# Fitting a nanobody to a fungal homeodomain

How does a protein grip a helical surface where hydrophobic side chains lie among glutamines and charged groups? Burying the former is favorable, but each polar group taken from water needs a new partner. Our target, a homeobox domain-containing protein from Fungi incertae sedis, poses this problem to a nanobody.

Target sequence: RPKRKRITPDQLHILTELFQQTDTPNHDLREKIAKKLNMTNREVQVWFQNRRAKVNRLRLQQQQQQQ

Starting nanobody: QVQLQESGGGLVQAGGSLRLSCAASGNTFSIGPMGWYRQAPGKERELVASIARVGIELYADSVKGRFTISRDNAKNTVYLQMNSLKPEDTAVYYCAAIRRGRPGFGNTGPSAYDYWGQGTQVTVSS

A model of the two together, with the target as the first chain:
């Protein structure tokens, strides 16, 4: 089973706030985020990719419930 | 509820500077990212700059290198330092904020923001 790097609660809180600010940070912004959170640029990129997918699924589920 | 109060707008000659302030009051615990939008006559509101509680800044390309956003979390206040102003910067500038923890898509459009100030006029003369 491949090991998965775990996002700490503090990192997750900050990443979640930054996602509210933008869901597709460019390379330079990812570098700033990576430095602040002690992550690599690629780890930040993957987190945002996965978060976009999750949020889109939740949004679609909410639309179905409100119909 | 949260109230946002802008100040610092006015008339300035091209090449000049202004500093805008936006103070939040009320349930400020619920505030996440804050920022500035502007709207010129006949145009849609556009993002100028935003800043997260942790201090990560975003800028529109048209203002990079001239404008600086900053934030004082203890005072619940965001600032926009506007240097090298051009007539094209003439607009009503709105402070805006996103509610903490709200799921969003990270769009820069105004629908992503929950709270808005009344706006402050900035006029840059030739």
């Amino acid at each position: 089973r491949p090991k998965r790097k775990r996002i700490t609660p503090d990192q997750l809180h900050i990443l979640t706030e930054l996602f509210q600010q933008t869901d597709t940070p460019n390379h330079d912004l990812r570098e700033k985020i990576a430095k602040k959170l002690n992550m690599t640029n690629r780890e930040v990129q993957v987190w945002f990719q996965n978060r976009r997918a999750k949020v889109n699924r939740l949004r679609l589920q909410q639309q179905q419930q409100q119909q | 509820q949260v109230q946002l109060q802008e100040s610092g707008g006015g008339l300035v000659q091209a090449g000049g500077s202004l500093r805008l302030s936006c103070a939040a009051s009320g349930n400020t615990f619920s505030i996440g990212p804050m920022g500035w939008y502007r709207q010129a006559p006949g145009k849609e509101r556009e993002l100028v700059a935003s800043i997260a509680r942790v201090g990560i800044e975003l800028y529109a390309d048209s203002v990079k290198g001239r404008f600086t956003i900053s934030r004082d979390n203890a005072k619940n206040t965001v600032y926009l330092q506007m240097n090298s102003l051009k007539p094209e910067d003439t607009a009503v500038y709105y402070c805006a904020a996103i509610r903490r923890g709200r799921p969003g898509f990270g769009n820069t459009g105004p629908s992503a923001y929950d709270y808005w100030g009344q706006g402050t006029q900035v006029t840059v003369s030739s």

Every structure and binding outcome here is computed, and none is measured. Each variant is built on and compared with the incumbent, the best design so far. Numbering runs sequentially along each chain, and residues are the binder's unless assigned to the target.

## S50Y, L58V, I98V

Problem: In CDR2, Ser50 hydrogen-bonds to target Gln21 and Leu58 touches target Thr22. In CDR3, Ile98 meets target Gln20. Do these swaps compromise recognition?

Solution: Yes, predicted recognition suffers badly, and no reliable pose emerges. Tyrosine may be too large for serine's place, though any of the three could contribute. The starting design remains the incumbent.

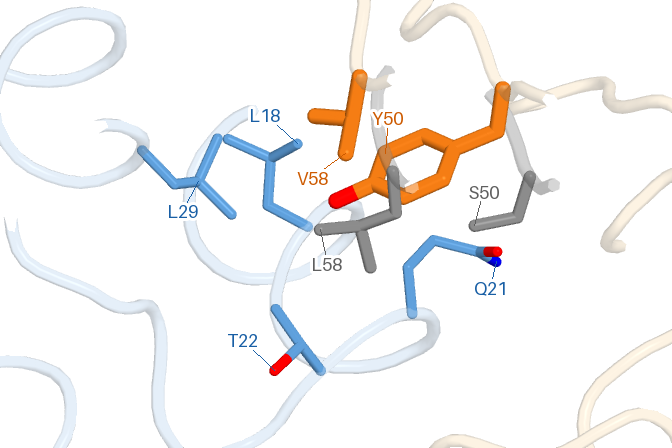
S50Y and L58V near target Gln21 and Thr22, with old side chains gray, new ones orange and target residues blue. Here and below, any dashes link polar atoms that lie close in one sampled model; the text counts only contacts that most of the models share.

## S50G, A52K, N107Q

Problem: Ser50 bonds to target Gln21, Ala52 rests against target Glu17, and Asn107 has no steady partner. What happens to binding with these swaps?

Solution: Predicted binding drops sharply. Lysine could in principle pair with glutamate, but the model finds no dependable arrangement to support that idea.

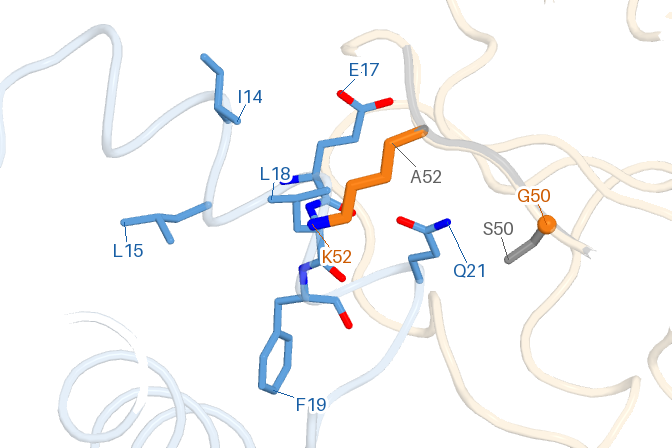
A52K and S50G overlaid on the earlier pose, near target Glu17 and Gln21.

## V54Q, L58I, G106W

Problem: Val54 touches target Ile14 and Lys36, Leu58 meets target Thr22, and Gly106 has no lasting contact. Can this variant out-bind the incumbent?

Solution: No, it is predicted to fall far short. Gln54 keeps valine's contacts and Ile58 adds target Gln21 and Leu29, but the pose shifts and Ser50 loses its backbone hydrogen bond. Accommodating Trp106, which only grazes the target, may be responsible.

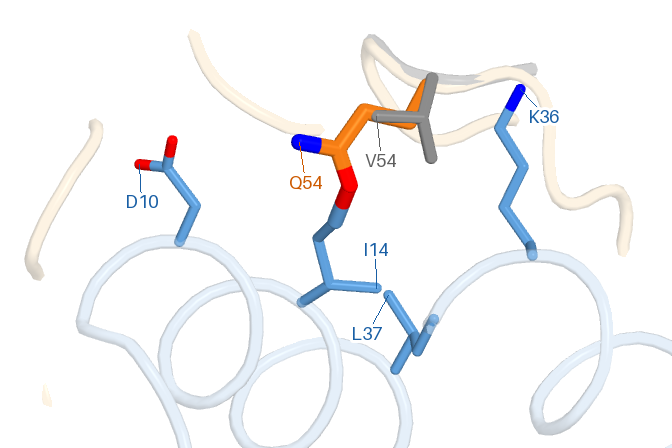
V54Q near target Ile14 and Lys36, with the old binder overlaid on the new pose.

## G32I, S50I, G104Y

Problem: Gly32 brushes target Glu17, Ser50 bonds to target Gln21, and Gly104 skims target Val55. Do these swaps make the binder less sticky?

Solution: Yes, far less sticky in the prediction, with no trustworthy pose. All three add bulk, so crowding is plausible.

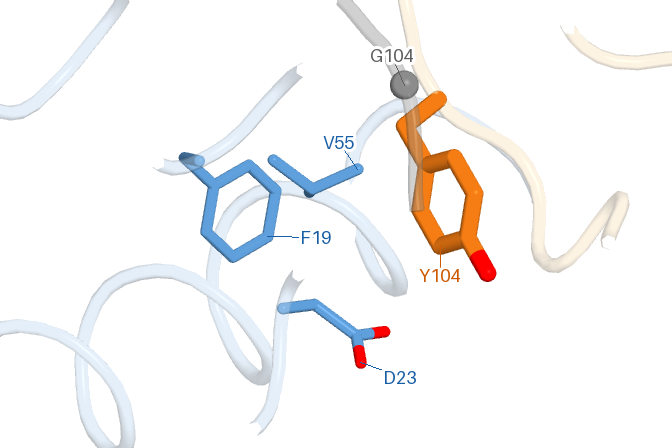
G104Y overlaid on the earlier pose, near target Phe19, Asp23 and Val55.

## I31V, R53L, G104A

Problem: Arg53 lies against target Glu17 and makes a backbone hydrogen bond to it, while Ile31 and Gly104 offer little contact. Is the variant better, worse or equivalent?

Solution: A worse binder, as modelled. Leu53 retains the bond without the packing, and Pro33 and Ile56 lose target Gln20 and Lys32, respectively. These small losses probably add up.

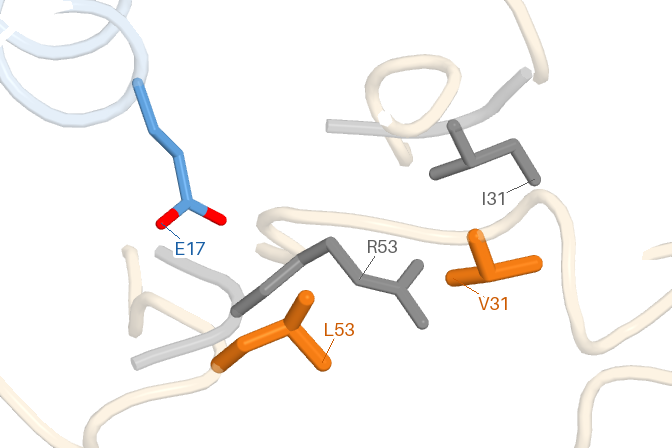
R53L and I31V, shown with target Glu17.

## P33K, F105P, G106N

Problem: In CDR1, Pro33 sits against target Glu17, Gln20 and Gln21. Phe105 touches target Arg59, and Gly106 lacks a partner. Is recognition compromised by these swaps?

Solution: Yes, severely in the model, which settles on no convincing pose. Removing one proline, adding another and replacing a glycine could reshape both loops.

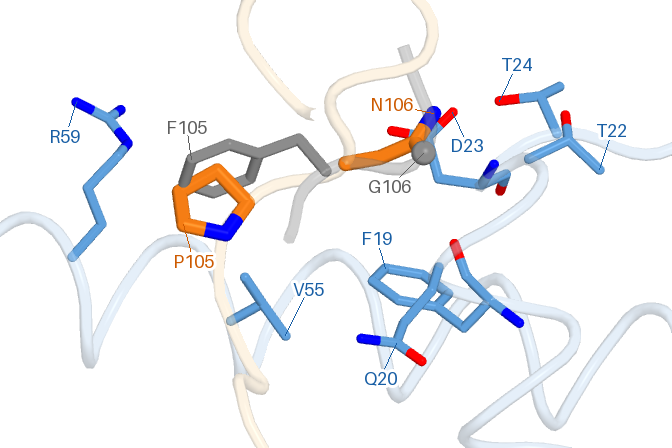
G106N and F105P overlaid on the earlier pose, near target Asp23, Val55 and Arg59.

## E57F, I98L, R99F

Problem: Glu57 grazes target Gln21 and Leu29. Target Gln20 receives packing from Ile98 and a backbone hydrogen bond from Arg99. What do these swaps do to binding?

Solution: Computed binding decreases. Both contacts with target Gln20 survive, but Ile56 loses target Lys32. Phe57 makes only glancing contact, so its ring probably earns little in return.

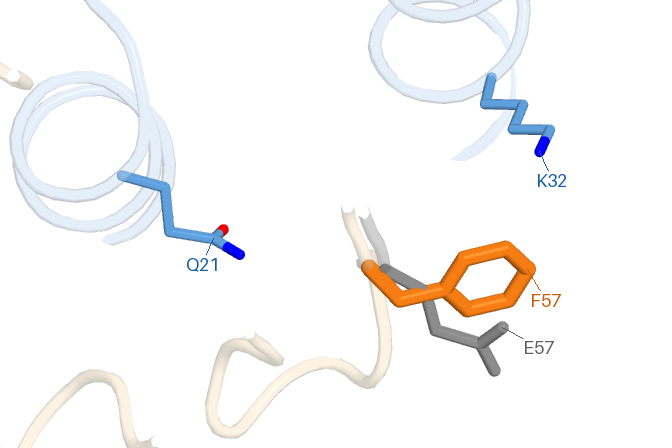
E57F near target Gln21 and Lys32.

## R53I, L58I, I98A

Problem: Arg53, Leu58 and Ile98 touch target Glu17, Thr22 and Gln20, respectively. Can this variant beat the incumbent?

Solution: No, its predicted binding is much weaker. Ile58 reaches more residues, but Ile53 and Ala98 hardly engage, and Ser50 and Ile56 lose backbone bonds to target Gln21. Trimming Ile98 may remove a support for that network.

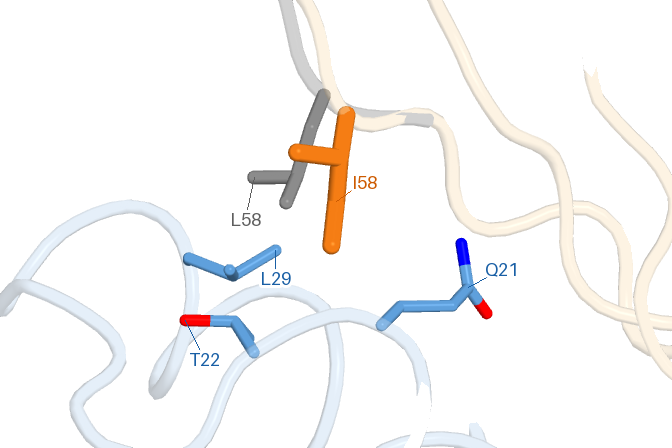
L58I near target Gln21, Thr22 and Leu29.

## A52R, G101Y, G106Q

Problem: Ala52 meets target Glu17, Gly101 brushes target Gln20, and Gly106 holds nothing steadily. Does stickiness fall with these swaps?

Solution: Yes, the variant is predicted to be less sticky. Arg52 reaches target Leu18 and Leu29, and Tyr101 leans on target Gln20. However, the pose shifts, costing two Pro33 contacts and Ser50's backbone bond, which seemingly outweighs the gains.

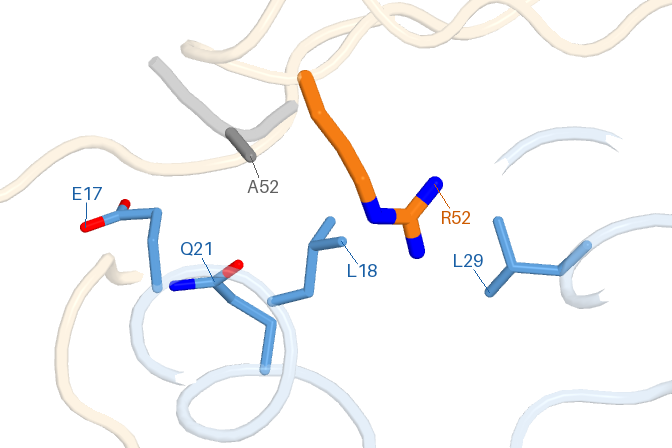
A52R among target Glu17, Leu18, Gln21 and Leu29.

## S50I, E57M, G101L

Problem: Ser50 bonds to target Gln21, while Glu57 and Gly101 only skim the surface. Do these swaps give a better, worse or equivalent binder?

Solution: A much worse one, by prediction. Ile50 touches target Gln21 without hydrogen bonding, possibly leaving that amide unsatisfied. Leu101 gains target Thr16, but Leu58 loses target Thr22 and Arg102 loses its bond to target Gln20.

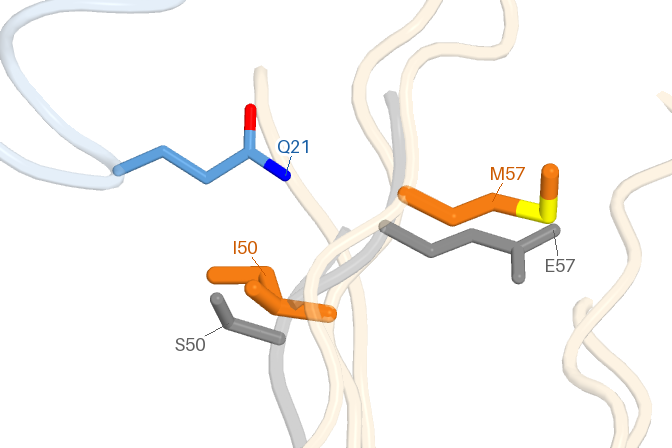
S50I and E57M beside target Gln21.

## L58H, R100I, R102Y

Problem: Leu58 touches target Thr22. Arg100 grazes target Gln20, to which Arg102 makes a backbone bond. Do these swaps impair recognition?

Solution: No, predicted recognition is about the same, and the incumbent stays. His58 finds target Leu29, and Tyr102 preserves the bond. A main-chain interaction can outlast a side-chain change, which may explain the tolerance.

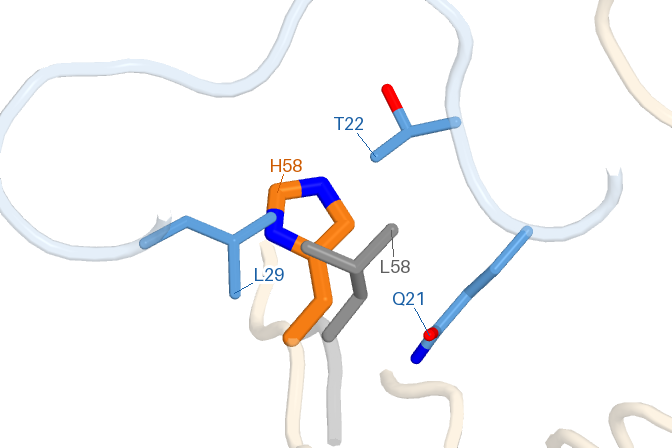
L58H near target Gln21, Thr22 and Leu29.

## I51L, F105M, G106D

Problem: Ile51 brushes target Gln21, Phe105 rests on target Arg59, and Gly106 has no firm contact. How does binding respond to these swaps?

Solution: Modelled binding falls steeply. In a shifted pose, Met105 makes a backbone bond to target Arg51, and CDR3 gains bonds to target Phe19 and Gln20. Pro33, Ser50 and Ala52 each lose a contact, suggesting that one loop gains at the others' expense.

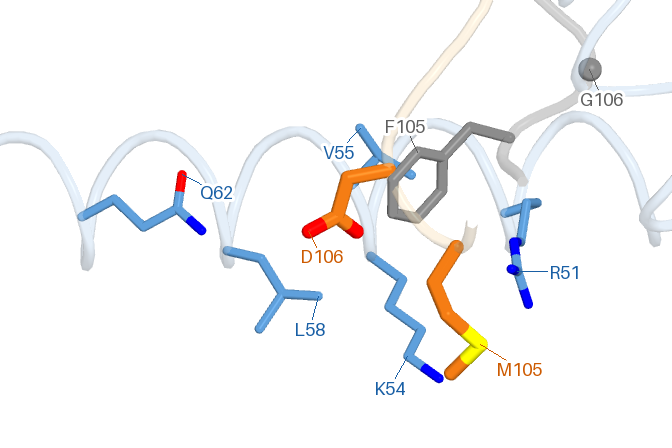
F105M and G106D near target Arg51, Val55 and Leu58, with the old binder overlaid on the new pose.

## R53I, R99E, T108D

Problem: Arg53 and Arg99 make backbone bonds to target Glu17 and Gln20, respectively, and Thr108 lacks a steady partner. Can this variant out-bind the incumbent?

Solution: No, the prediction is roughly a tie, and the swaps are not kept. Both bonds persist, and Ile53 still lies against target Glu17. Neither arginine's charge appears essential.

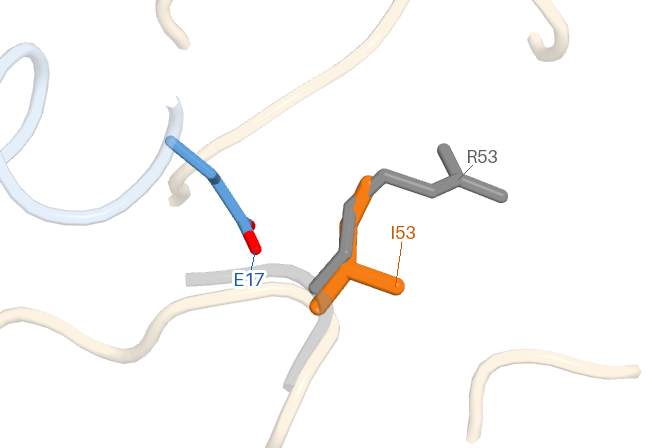
R53I beside target Glu17.

## I56R, I98V, R100N

Problem: Ile56 nestles among target Leu18, Lys32 and Lys36. Ile98 touches target Gln20, which Arg100 only grazes. Does this variant lose stickiness?

Solution: Yes, a large loss is predicted, with no dependable pose. Leucine and the lysine stems offer a greasy patch edged with positive charge, probably a poor home for arginine.

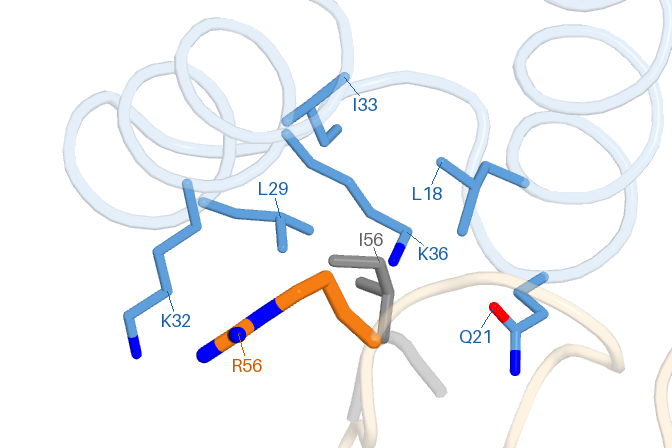
I56R among target Leu18, Lys32, Ile33 and Lys36.

## S50G, A52H, R53L

Problem: Ser50 bonds to target Gln21, while Ala52 and Arg53 contact target Glu17. With these swaps, is the binder better, worse or equivalent?

Solution: Better, as predicted, and it becomes the incumbent. His52 lies against target Ile14, Glu17 and Leu18 and hydrogen-bonds to the glutamate, while Gly50 and Leu53 largely disengage. The pose shifts, adding bonds from Met34, Glu57 and Asp61 to target Gln21, Lys32 and Asn26, respectively.

Histidine's flat, polar ring plausibly suits this mixed patch. S50G and R53L each appear in an earlier losing variant, which points toward His52 or the combination without isolating either.

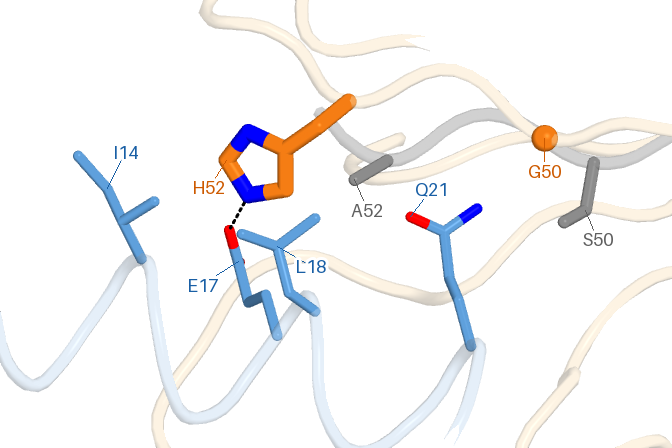
A52H and S50G near target Ile14, Glu17, Leu18 and Gln21.

## I51L, G101D, G109R

Problem: In the new incumbent, Gly109 bonds to target Gln20, backbone to backbone. Ile51 skims target Gln21, and Gly101 skims target His13 and Glu17. Do these swaps compromise recognition?

Solution: Yes, computed recognition deteriorates greatly. The nanobody docks differently, with Arg109 making no stable contact. A close backbone approach may depend on glycine's small size.

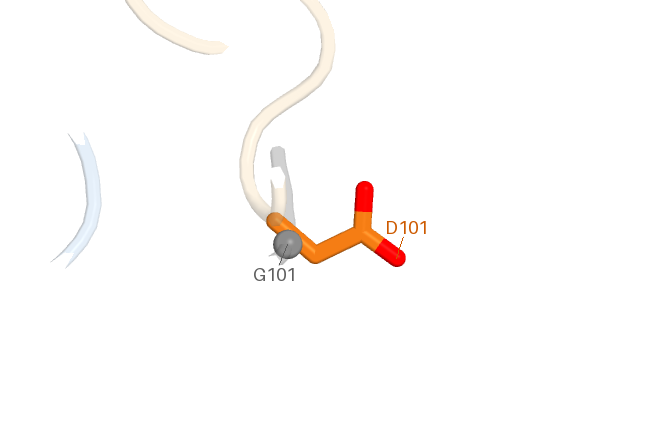
G101D, with the old binder overlaid on the new pose and no target residue near enough to draw.

## F29S, G50S, H52A

Problem: Phe29 has no steady contact, Gly50 brushes target Gln21, and His52 engages target Ile14, Glu17 and Leu18. What happens to binding after these swaps?

Solution: Predicted binding decreases sharply. Ser50 regains a bond to target Gln21, but Ala52 scarcely reaches the patch, and the Met34, Glu57 and Asp61 bonds vanish. This supports a role for Gly50 and His52 together, although F29S could also matter.

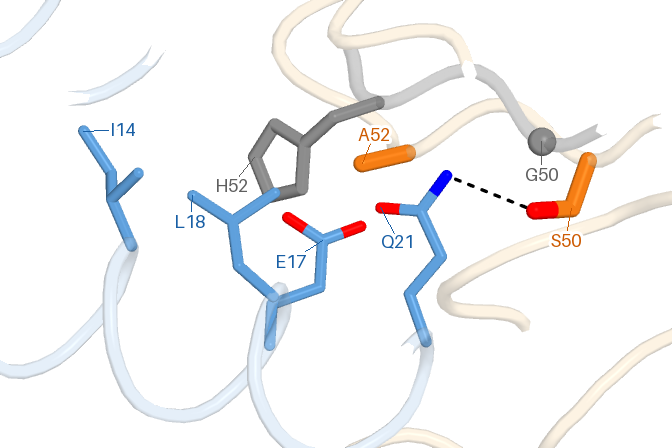
H52A and G50S near target Ile14, Glu17, Leu18 and Gln21.

## V54T, L58I, G106S

Problem: Val54 contacts target Ile14 and Lys36, Leu58 now covers target Gln21, Thr22 and Leu29, and Gly106 makes a backbone bond to target Arg59. Can this variant surpass the incumbent?

Solution: Yes, it is predicted to bind better, and all three swaps carry forward. Thr54 and Ile58 keep their predecessors' partners, Ser106 touches only lightly, and Glu57 and Thr108 each lose a hydrogen bond. The contacts do not explain the gain.

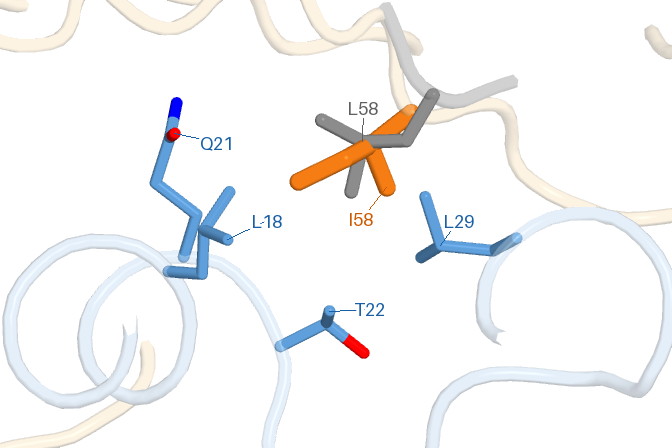
L58I near target Leu18, Gln21, Thr22 and Leu29.

## I51W, F105W, S106F

Problem: Ile51 grazes target Gln21, Phe105 makes a backbone bond to target Arg51, and Ser106 skims target Val55, Leu58 and Arg59. Is this variant less sticky?

Solution: Yes, much less so in the model, and no credible pose appears. Three larger aromatic side chains may crowd the interface or distort the loops. The incumbent stands.

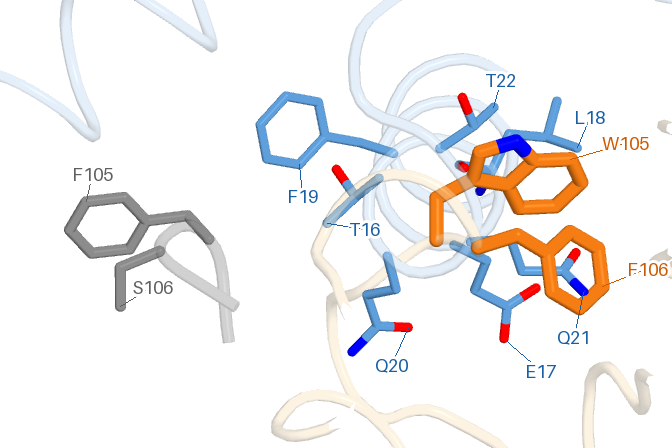
F105W and S106F overlaid on the earlier pose, near target Phe19, Gln20 and Gln21.

## What this target wants from a binder

The best design overall carries S50G, A52H, R53L, V54T, L58I and G106S. It is predicted to bind better than the start, with moderate confidence in its interface.

Final sequence: QVQLQESGGGLVQAGGSLRLSCAASGNTFSIGPMGWYRQAPGKERELVAGIHLTGIEIYADSVKGRFTISRDNAKNTVYLQMNSLKPEDTAVYYCAAIRRGRPGFSNTGPSAYDYWGQGTQVTVSS

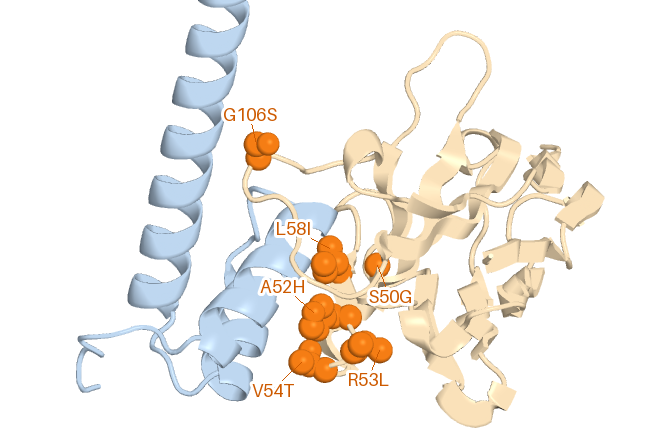
The whole final complex, with the target pale blue, the binder pale orange and side chains that differ from the start as orange spheres.

The predictions favor a CDR2 that combines packing with hydrogen bonding. Histidine at 52, accompanied by glycine at 50, serves target Ile14, Glu17 and Leu18. Compact, branched side chains cover the neighboring surface: Thr54 on target Ile14 and Lys36, Ile56 on target Leu18, Ile33 and Lys36, and Ile58 on target Gln21, Thr22 and Leu29.

They also favor surrounding two adjacent glutamines. Pro33, Met34 and Tyr113 engage target Gln21, while Ile98, Thr108, Gly109 and Ala112 engage target Gln20. Farther out, Phe105 makes a backbone bond to target Arg51, and framework Lys64 forms a salt bridge with target Asp28.

The predictions disfavor variants with bulk at 50, long cationic side chains at 33, 52, 56 or 109, or anything larger than serine at 106. Since the swaps always come in threes, these preferences remain inferences. In these models, an added contact often fails to pay when it displaces the hydrogen bonds and packing around it.